A tryptophan near the C-terminus was the landmark of this site, on a cell wall-binding protein from Eubacteriales. The starting design, a 68-residue minibinder, met its ring with side chains from both a helix and a strand. All structures and binding effects described here were computed rather than measured.

Target: MSEKILAYNRGGGKILAGLTRRRQAEQKLFLTPISEQKKKGWQQEDGDWKYYLGNGEPVRNDWYWYDDKWYWFDGAGRMVKNTWYKYKDKWYYLGADGAMLTGQQTIDGKWYVLNEDGAMVTDPVTLTPDQDGALTWPGLKE

Starting binder: DAYVRRVLRSLTRLLRLIARQMLKATGDTVLEIVVVFRDSKGNEIVLPYRITTTTEGGRRVGRWERIN

Folding the sequences together gives this model.
Amino acid sequence: MSEKILAYNRGGGKILAGLTRRRQAEQKLFLTPISEQKKKGWQQEDGDWKYYLGNGEPVRNDWYWYDDKWYWFDGAGRMVKNTWYKYKDKWYYLGADGAMLTGQQTIDGKWYVLNEDGAMVTDPVTLTPDQDGALTWPGLKE
Amino acid sequence: DAYVRRVLRSLTRLLRLIARQMLKATGDTVLEIVVVFRDSKGNEIVLPYRITTTTEGGRRVGRWERIN
């Protein structure tokens, strides 16, 4: 199974080095004795989700690619959700399940466009008609 | 120019569709778009528009206007 590295199209146009090593979550491992077992994968602690890398450390201050979606974890390793997040001078929205949103979205009663990298669009959107003069907007297909 | 006329008709339809989506929001919204294309003679045409939604008298209202 191949897994694409999407450095240019993720998290503001640059990939963080730690993200290139992520695998599909369904890696089956025989566990070591429980007393020596390091946390691995998604864990919920005090109402906050964290993702453990298998070395005993959670993802912190970093994006994480999981099941075809981006997630952001704060300095305490907590999955950020239901909020705007500013990263490298661009705004991103993390939904109720923590997944970064893209496309046209209504958030807290306001309408936004989030580009393919998830960044909120703040500049005018440029459109070019096809050879027949037709203009389309991909998100309006819905 | 027949091509330009087709683009302008498509633009009006697109503006209406965009405004309809923006009206689903409950607060004021704004989107700016710029349509860029060439006419039959190769001249560049740039059409910047601002689309807004507001609440007026308890009703959600969508408008668009050409910028400049």

That tryptophan was W137; in what follows, residues numbered above 100 are the target's and the rest are the binder's. The binder's first helix ran along the target loop from P129 to L140, while its first strand paired with V125 and L127. The loop joining helix to strand lay against G109, K110 and a second tryptophan, W111. Each mutant was built on the best design so far, the incumbent, and compared with it.

The T29S change was flagged as a predicted affinity gain. In the binder's first strand, threonine had rested against W111, whereas serine formed a hydrogen bond to that residue's backbone. Q21 also came into contact with W111. Dropping the methyl group may have let the hydroxyl turn toward the target's main chain. This mutant became the incumbent.

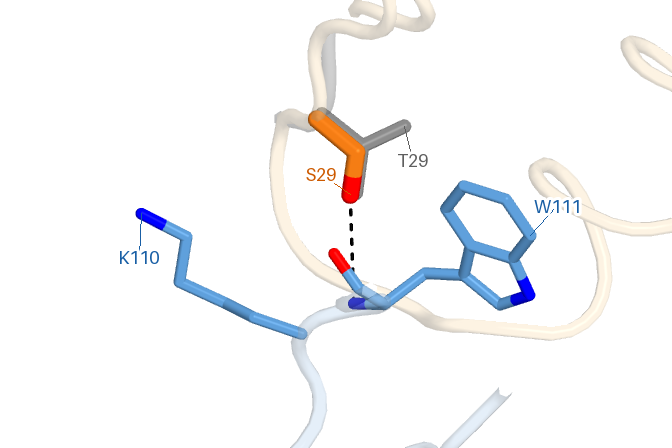
T29S beside target K110 and W111, with the old side chain gray, the new one orange and target residues blue. In every panel, a dashed line is a polar contact in that particular model; the discussion ignores those that don't recur across predictions.

Bearing the I18L substitution, the binder was predicted to bind more strongly. Isoleucine at this helix position had contacted W137; leucine reached both W137 and L140, and R20 gained a hydrogen bond to the E142 backbone. Leucine branches farther from the main chain, which probably suited both the helix and the span between the two hydrophobic target residues. The change was kept.

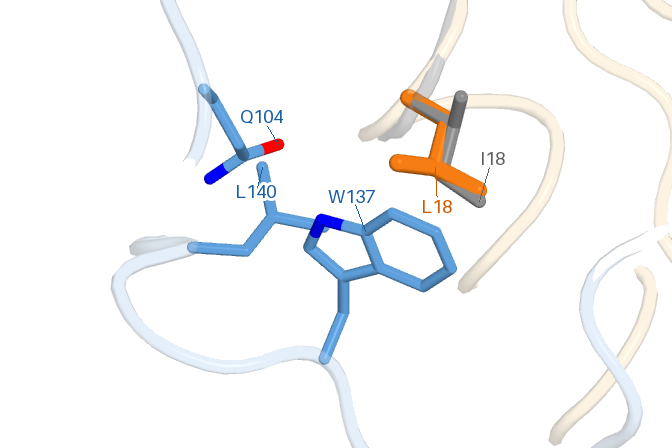
I18L with target Q104, W137 and L140.

The G27E mutant honestly looked like a wash in the predictions. Glutamate preserved this loop position's main-chain hydrogen bond with G109 and added packing against G109 and K110, while the bond from R20 to E142 disappeared. The position accepted a side chain without apparent net benefit, and the incumbent kept its glycine.

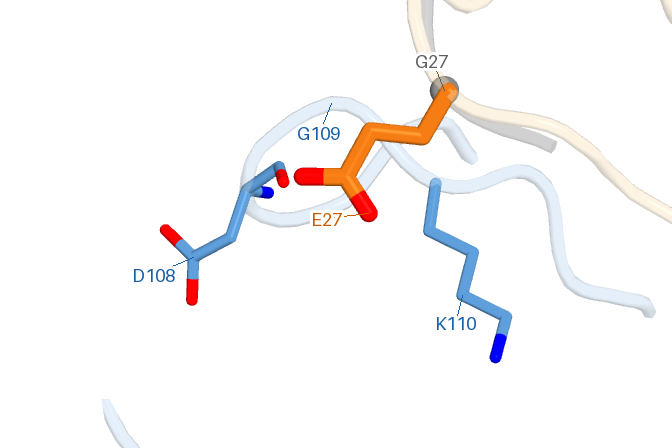
G27E with target D108, G109 and K110.

Following L18K, the binder was expected to hold the target far less tightly. The complex could not be modelled reliably, so there were no new contacts to read. Most likely, a charged amine was a poor substitute for the leucine that had covered the nonpolar surfaces of W137 and L140. L18 stayed.

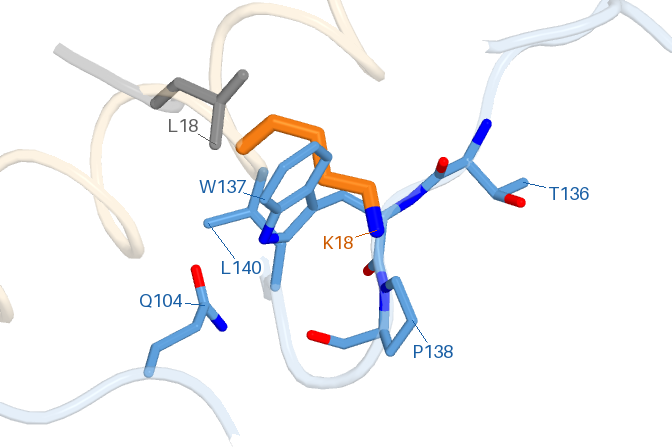
L18K laid onto the incumbent's pose, with target Q104, T136, W137, P138 and L140.

V7Y drew a flag for a predicted loss of affinity. Valine, early in the helix, had sat against P129 and G133. Tyrosine kept both and reached L135, but Y3, R6 and R20 lost their hydrogen bonds to the backbones of D130, D132 and E142, respectively. The larger ring may have nudged the helix out of position along the target loop, and it was not adopted.

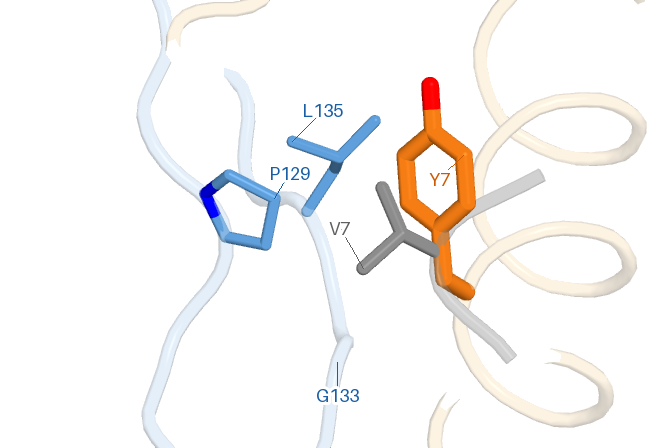
V7Y with target P129, G133 and L135.

With V34I in place, the binder's computed binding strength was about unchanged. Like valine, isoleucine touched P124 and made main-chain hydrogen bonds with V125 and L127. Both residues favor strands, and the extra carbon found no new partner. The incumbent stood.

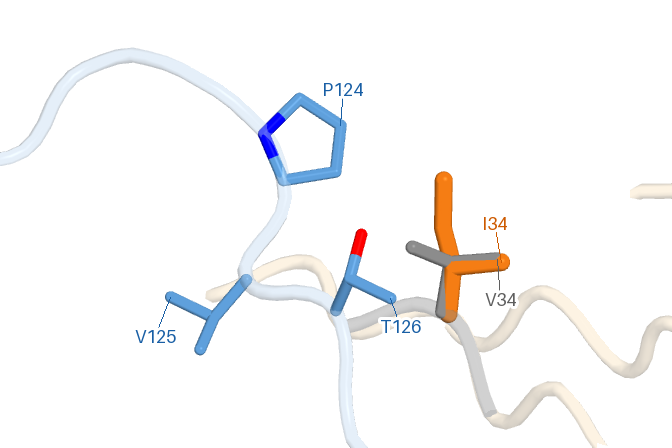
V34I with target P124, V125 and T126.

Frankly, the S29M mutant looked like a large step backward in predicted binding. Methionine lay against K110 and W111, but it had no hydroxyl to maintain serine's hydrogen bond to the W111 backbone. Added packing apparently could not replace that polar link, and the longer chain may also have fitted poorly. Serine was retained.

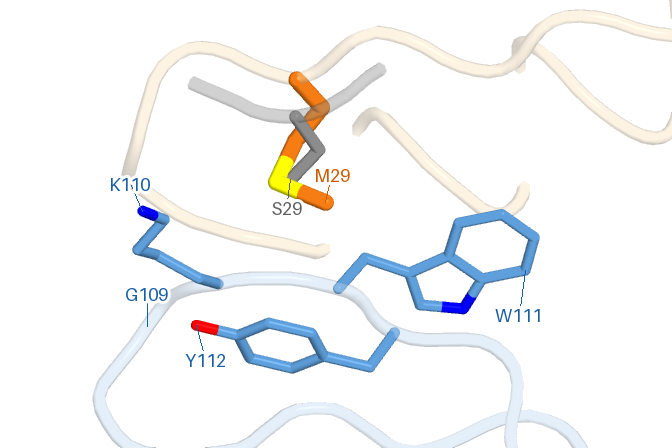
S29M with target G109, K110, W111 and Y112.

After the L14W change, the binder was predicted to bind less tightly. From the middle of the helix, leucine had only grazed L127, L135, W137 and L140, and tryptophan pressed against them all. Its neighbors rearranged: S10 gained a hydrogen bond to the G133 backbone and L18 reached W111, but Y3 left D132, S10 left A134, and R20 lost its bond to E142. Fitting in so large a ring seemingly cost more than it returned, so L14 remained.

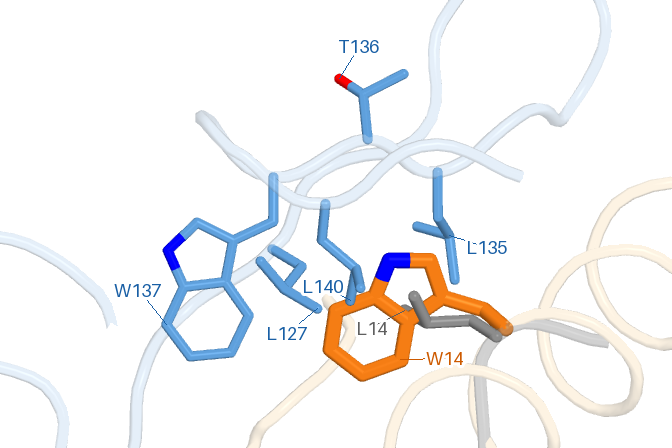
L14W with target L127, L135, T136, W137 and L140.

The flag on T26D was a predicted gain in affinity. The contacts did not explain it: aspartate made the same main-chain hydrogen bond with G109 as threonine had, and Q21 lost its contact with W111. A negative charge in this loop may have complemented nearby K110, although no salt bridge appeared. This mutant became the new incumbent.

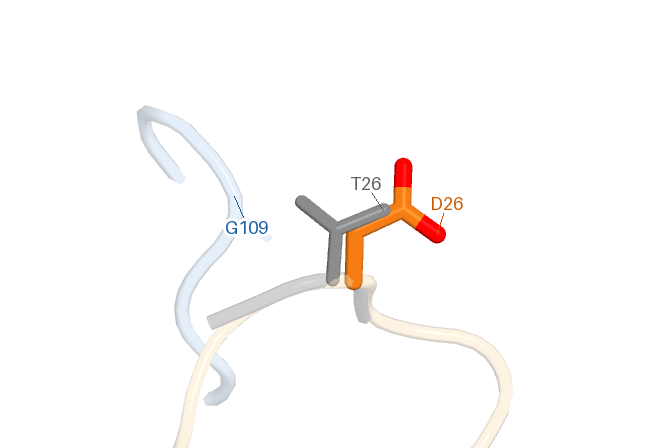
T26D with target G109.

Carrying V34M, the binder was modelled as binding with much the same strength. Methionine gave up the contact that valine made with T126 in this incumbent, while V36 picked one up. The strand pairing with V125 and L127 survived, which was probably what mattered. The change was set aside.

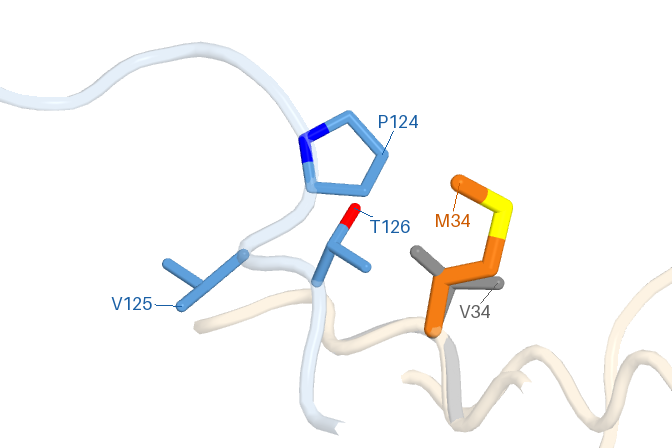
V34M with target P124, V125 and T126.

The L17I mutant looked, on the predictions, like a step backward. Leucine had reached from the helix to both L140 and E142, whereas isoleucine kept only L140. R20 also lost its hydrogen bond to E142, though I33 gained contact with W137. Branching next to the backbone seemed to reduce the helix's coverage of the target's tail, and leucine was kept.

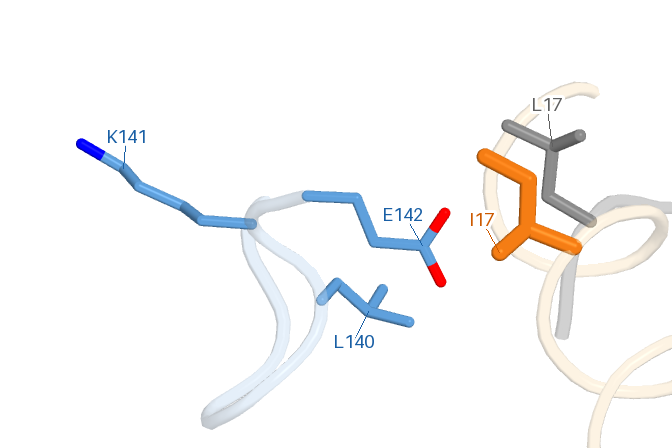
L17I with target L140, K141 and E142.

Following Q21N, the binder was expected to grip the target less tightly. Glutamine, late in the helix, had hydrogen-bonded to Q104 while leaning on L140. Asparagine kept only the L140 contact, presumably because it was a methylene too short. The incumbent's salt bridge from R13 to E142 and its packing of L14 against L135 also went, although I33 met W137. Q21 stayed.

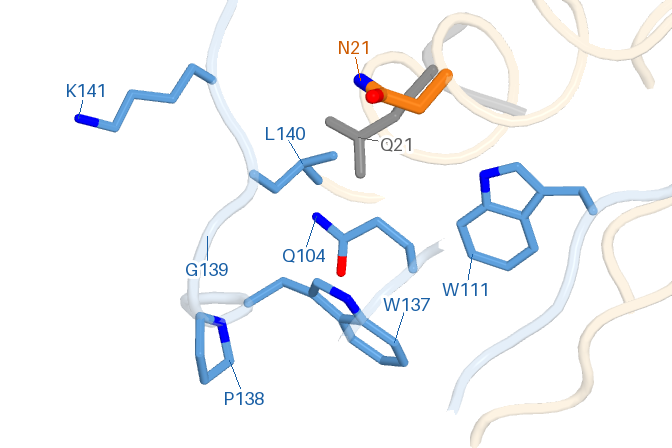
Q21N with target residues including Q104, W111, W137 and L140.

L18I was flagged for a large predicted affinity loss. Restoring the original isoleucine left the position touching W137 without L140, and L14 came away from L135. This agreed with the earlier preference for leucine and suggested that shape mattered as well as hydrophobicity. The penalty exceeded the earlier gain, for reasons the contacts left unclear. The incumbent was unchanged.

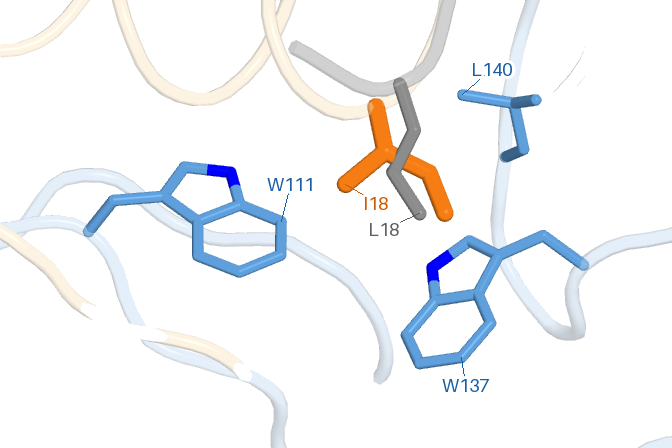
L18I with target W111, W137 and L140.

Bearing S29A, the binder was computed to bind far less strongly. Alanine lost the hydrogen bond to the W111 backbone and scarcely reached that residue. Threonine, methionine and alanine had all lacked this bond and all fared worse than serine, which pointed to a well-placed hydroxyl rather than small size alone. S29 was retained.

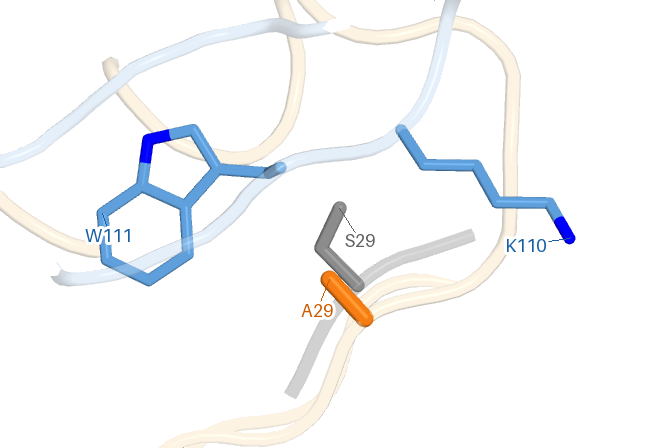
S29A with target K110 and W111.

In honest terms, the D26E mutant was a predicted wash. The main-chain hydrogen bond with G109 persisted, and no other contact changed. The similar showing of the two acids fitted the idea that charge counted for more than length in this part of the loop, without proving it. Aspartate stayed.

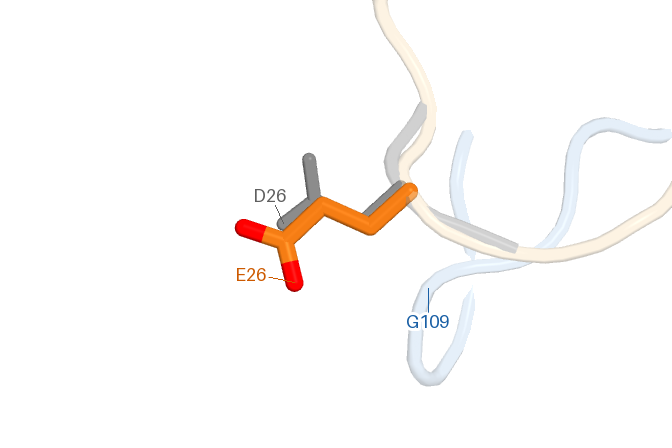
D26E with target G109.

After V34Q, the binder was expected to bind about as tightly as the incumbent. Glutamine kept the strand pairing and the T126 contact, touched P124 and added a hydrogen bond to T126, which V36 now also contacted. The new bond may merely have replaced one to water. Valine was kept.

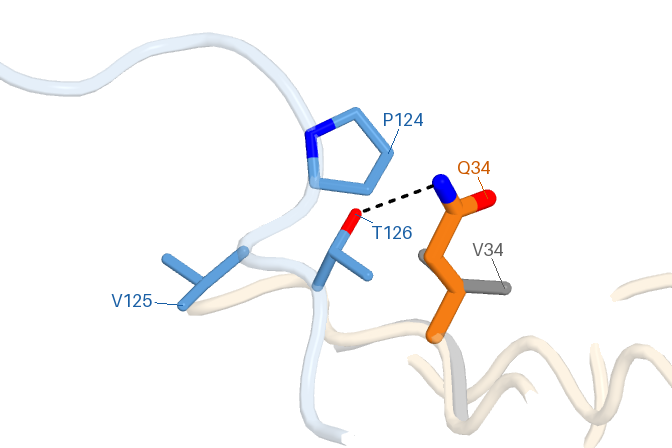
V34Q with target P124, V125 and T126.

The best design overall carried I18L, T26D and T29S. Its predicted binding was far better than that of the starting binder, and its interface was modelled with confidence.

Final binder: DAYVRRVLRSLTRLLRLLARQMLKADGDSVLEIVVVFRDSKGNEIVLPYRITTTTEGGRRVGRWERIN

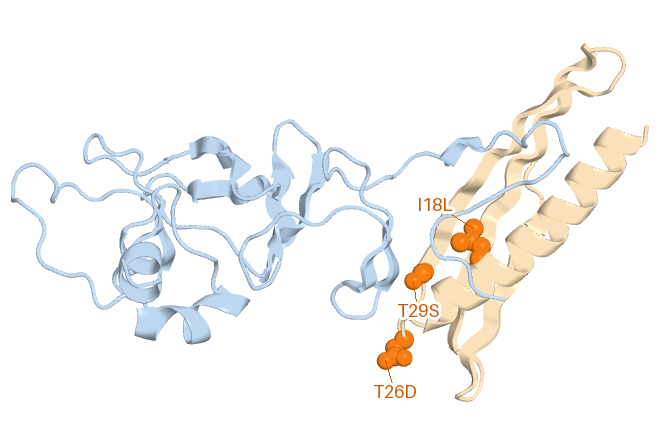
The final complex, with the target pale blue, the binder pale orange and the side chains that differ from the start as orange spheres.

Taken together, the predictions favored a helix that followed the target's C-terminal loop with medium-sized hydrophobic side chains. Leucine was preferred at 18, spanning W137 and L140, and at 17, reaching L140 and E142. Glutamine at 21 had the length to meet Q104. At the target's G109 to W111 segment, the predictions favored serine at 29 for its bond to the backbone, and an acidic residue at 26, for less certain reasons.

The binder's strand held V125 and L127 largely through the main chain of residues 32, 34 and 36, and position 34 accepted valine, isoleucine, methionine or glutamine about equally. The predictions argued against lysine at 18, isoleucine at 17 or 18, a shorter amide at 21, loss of the hydroxyl at 29, and large aromatic rings at 7 or 14, where extra packing came at the expense of hydrogen bonds elsewhere along the helix.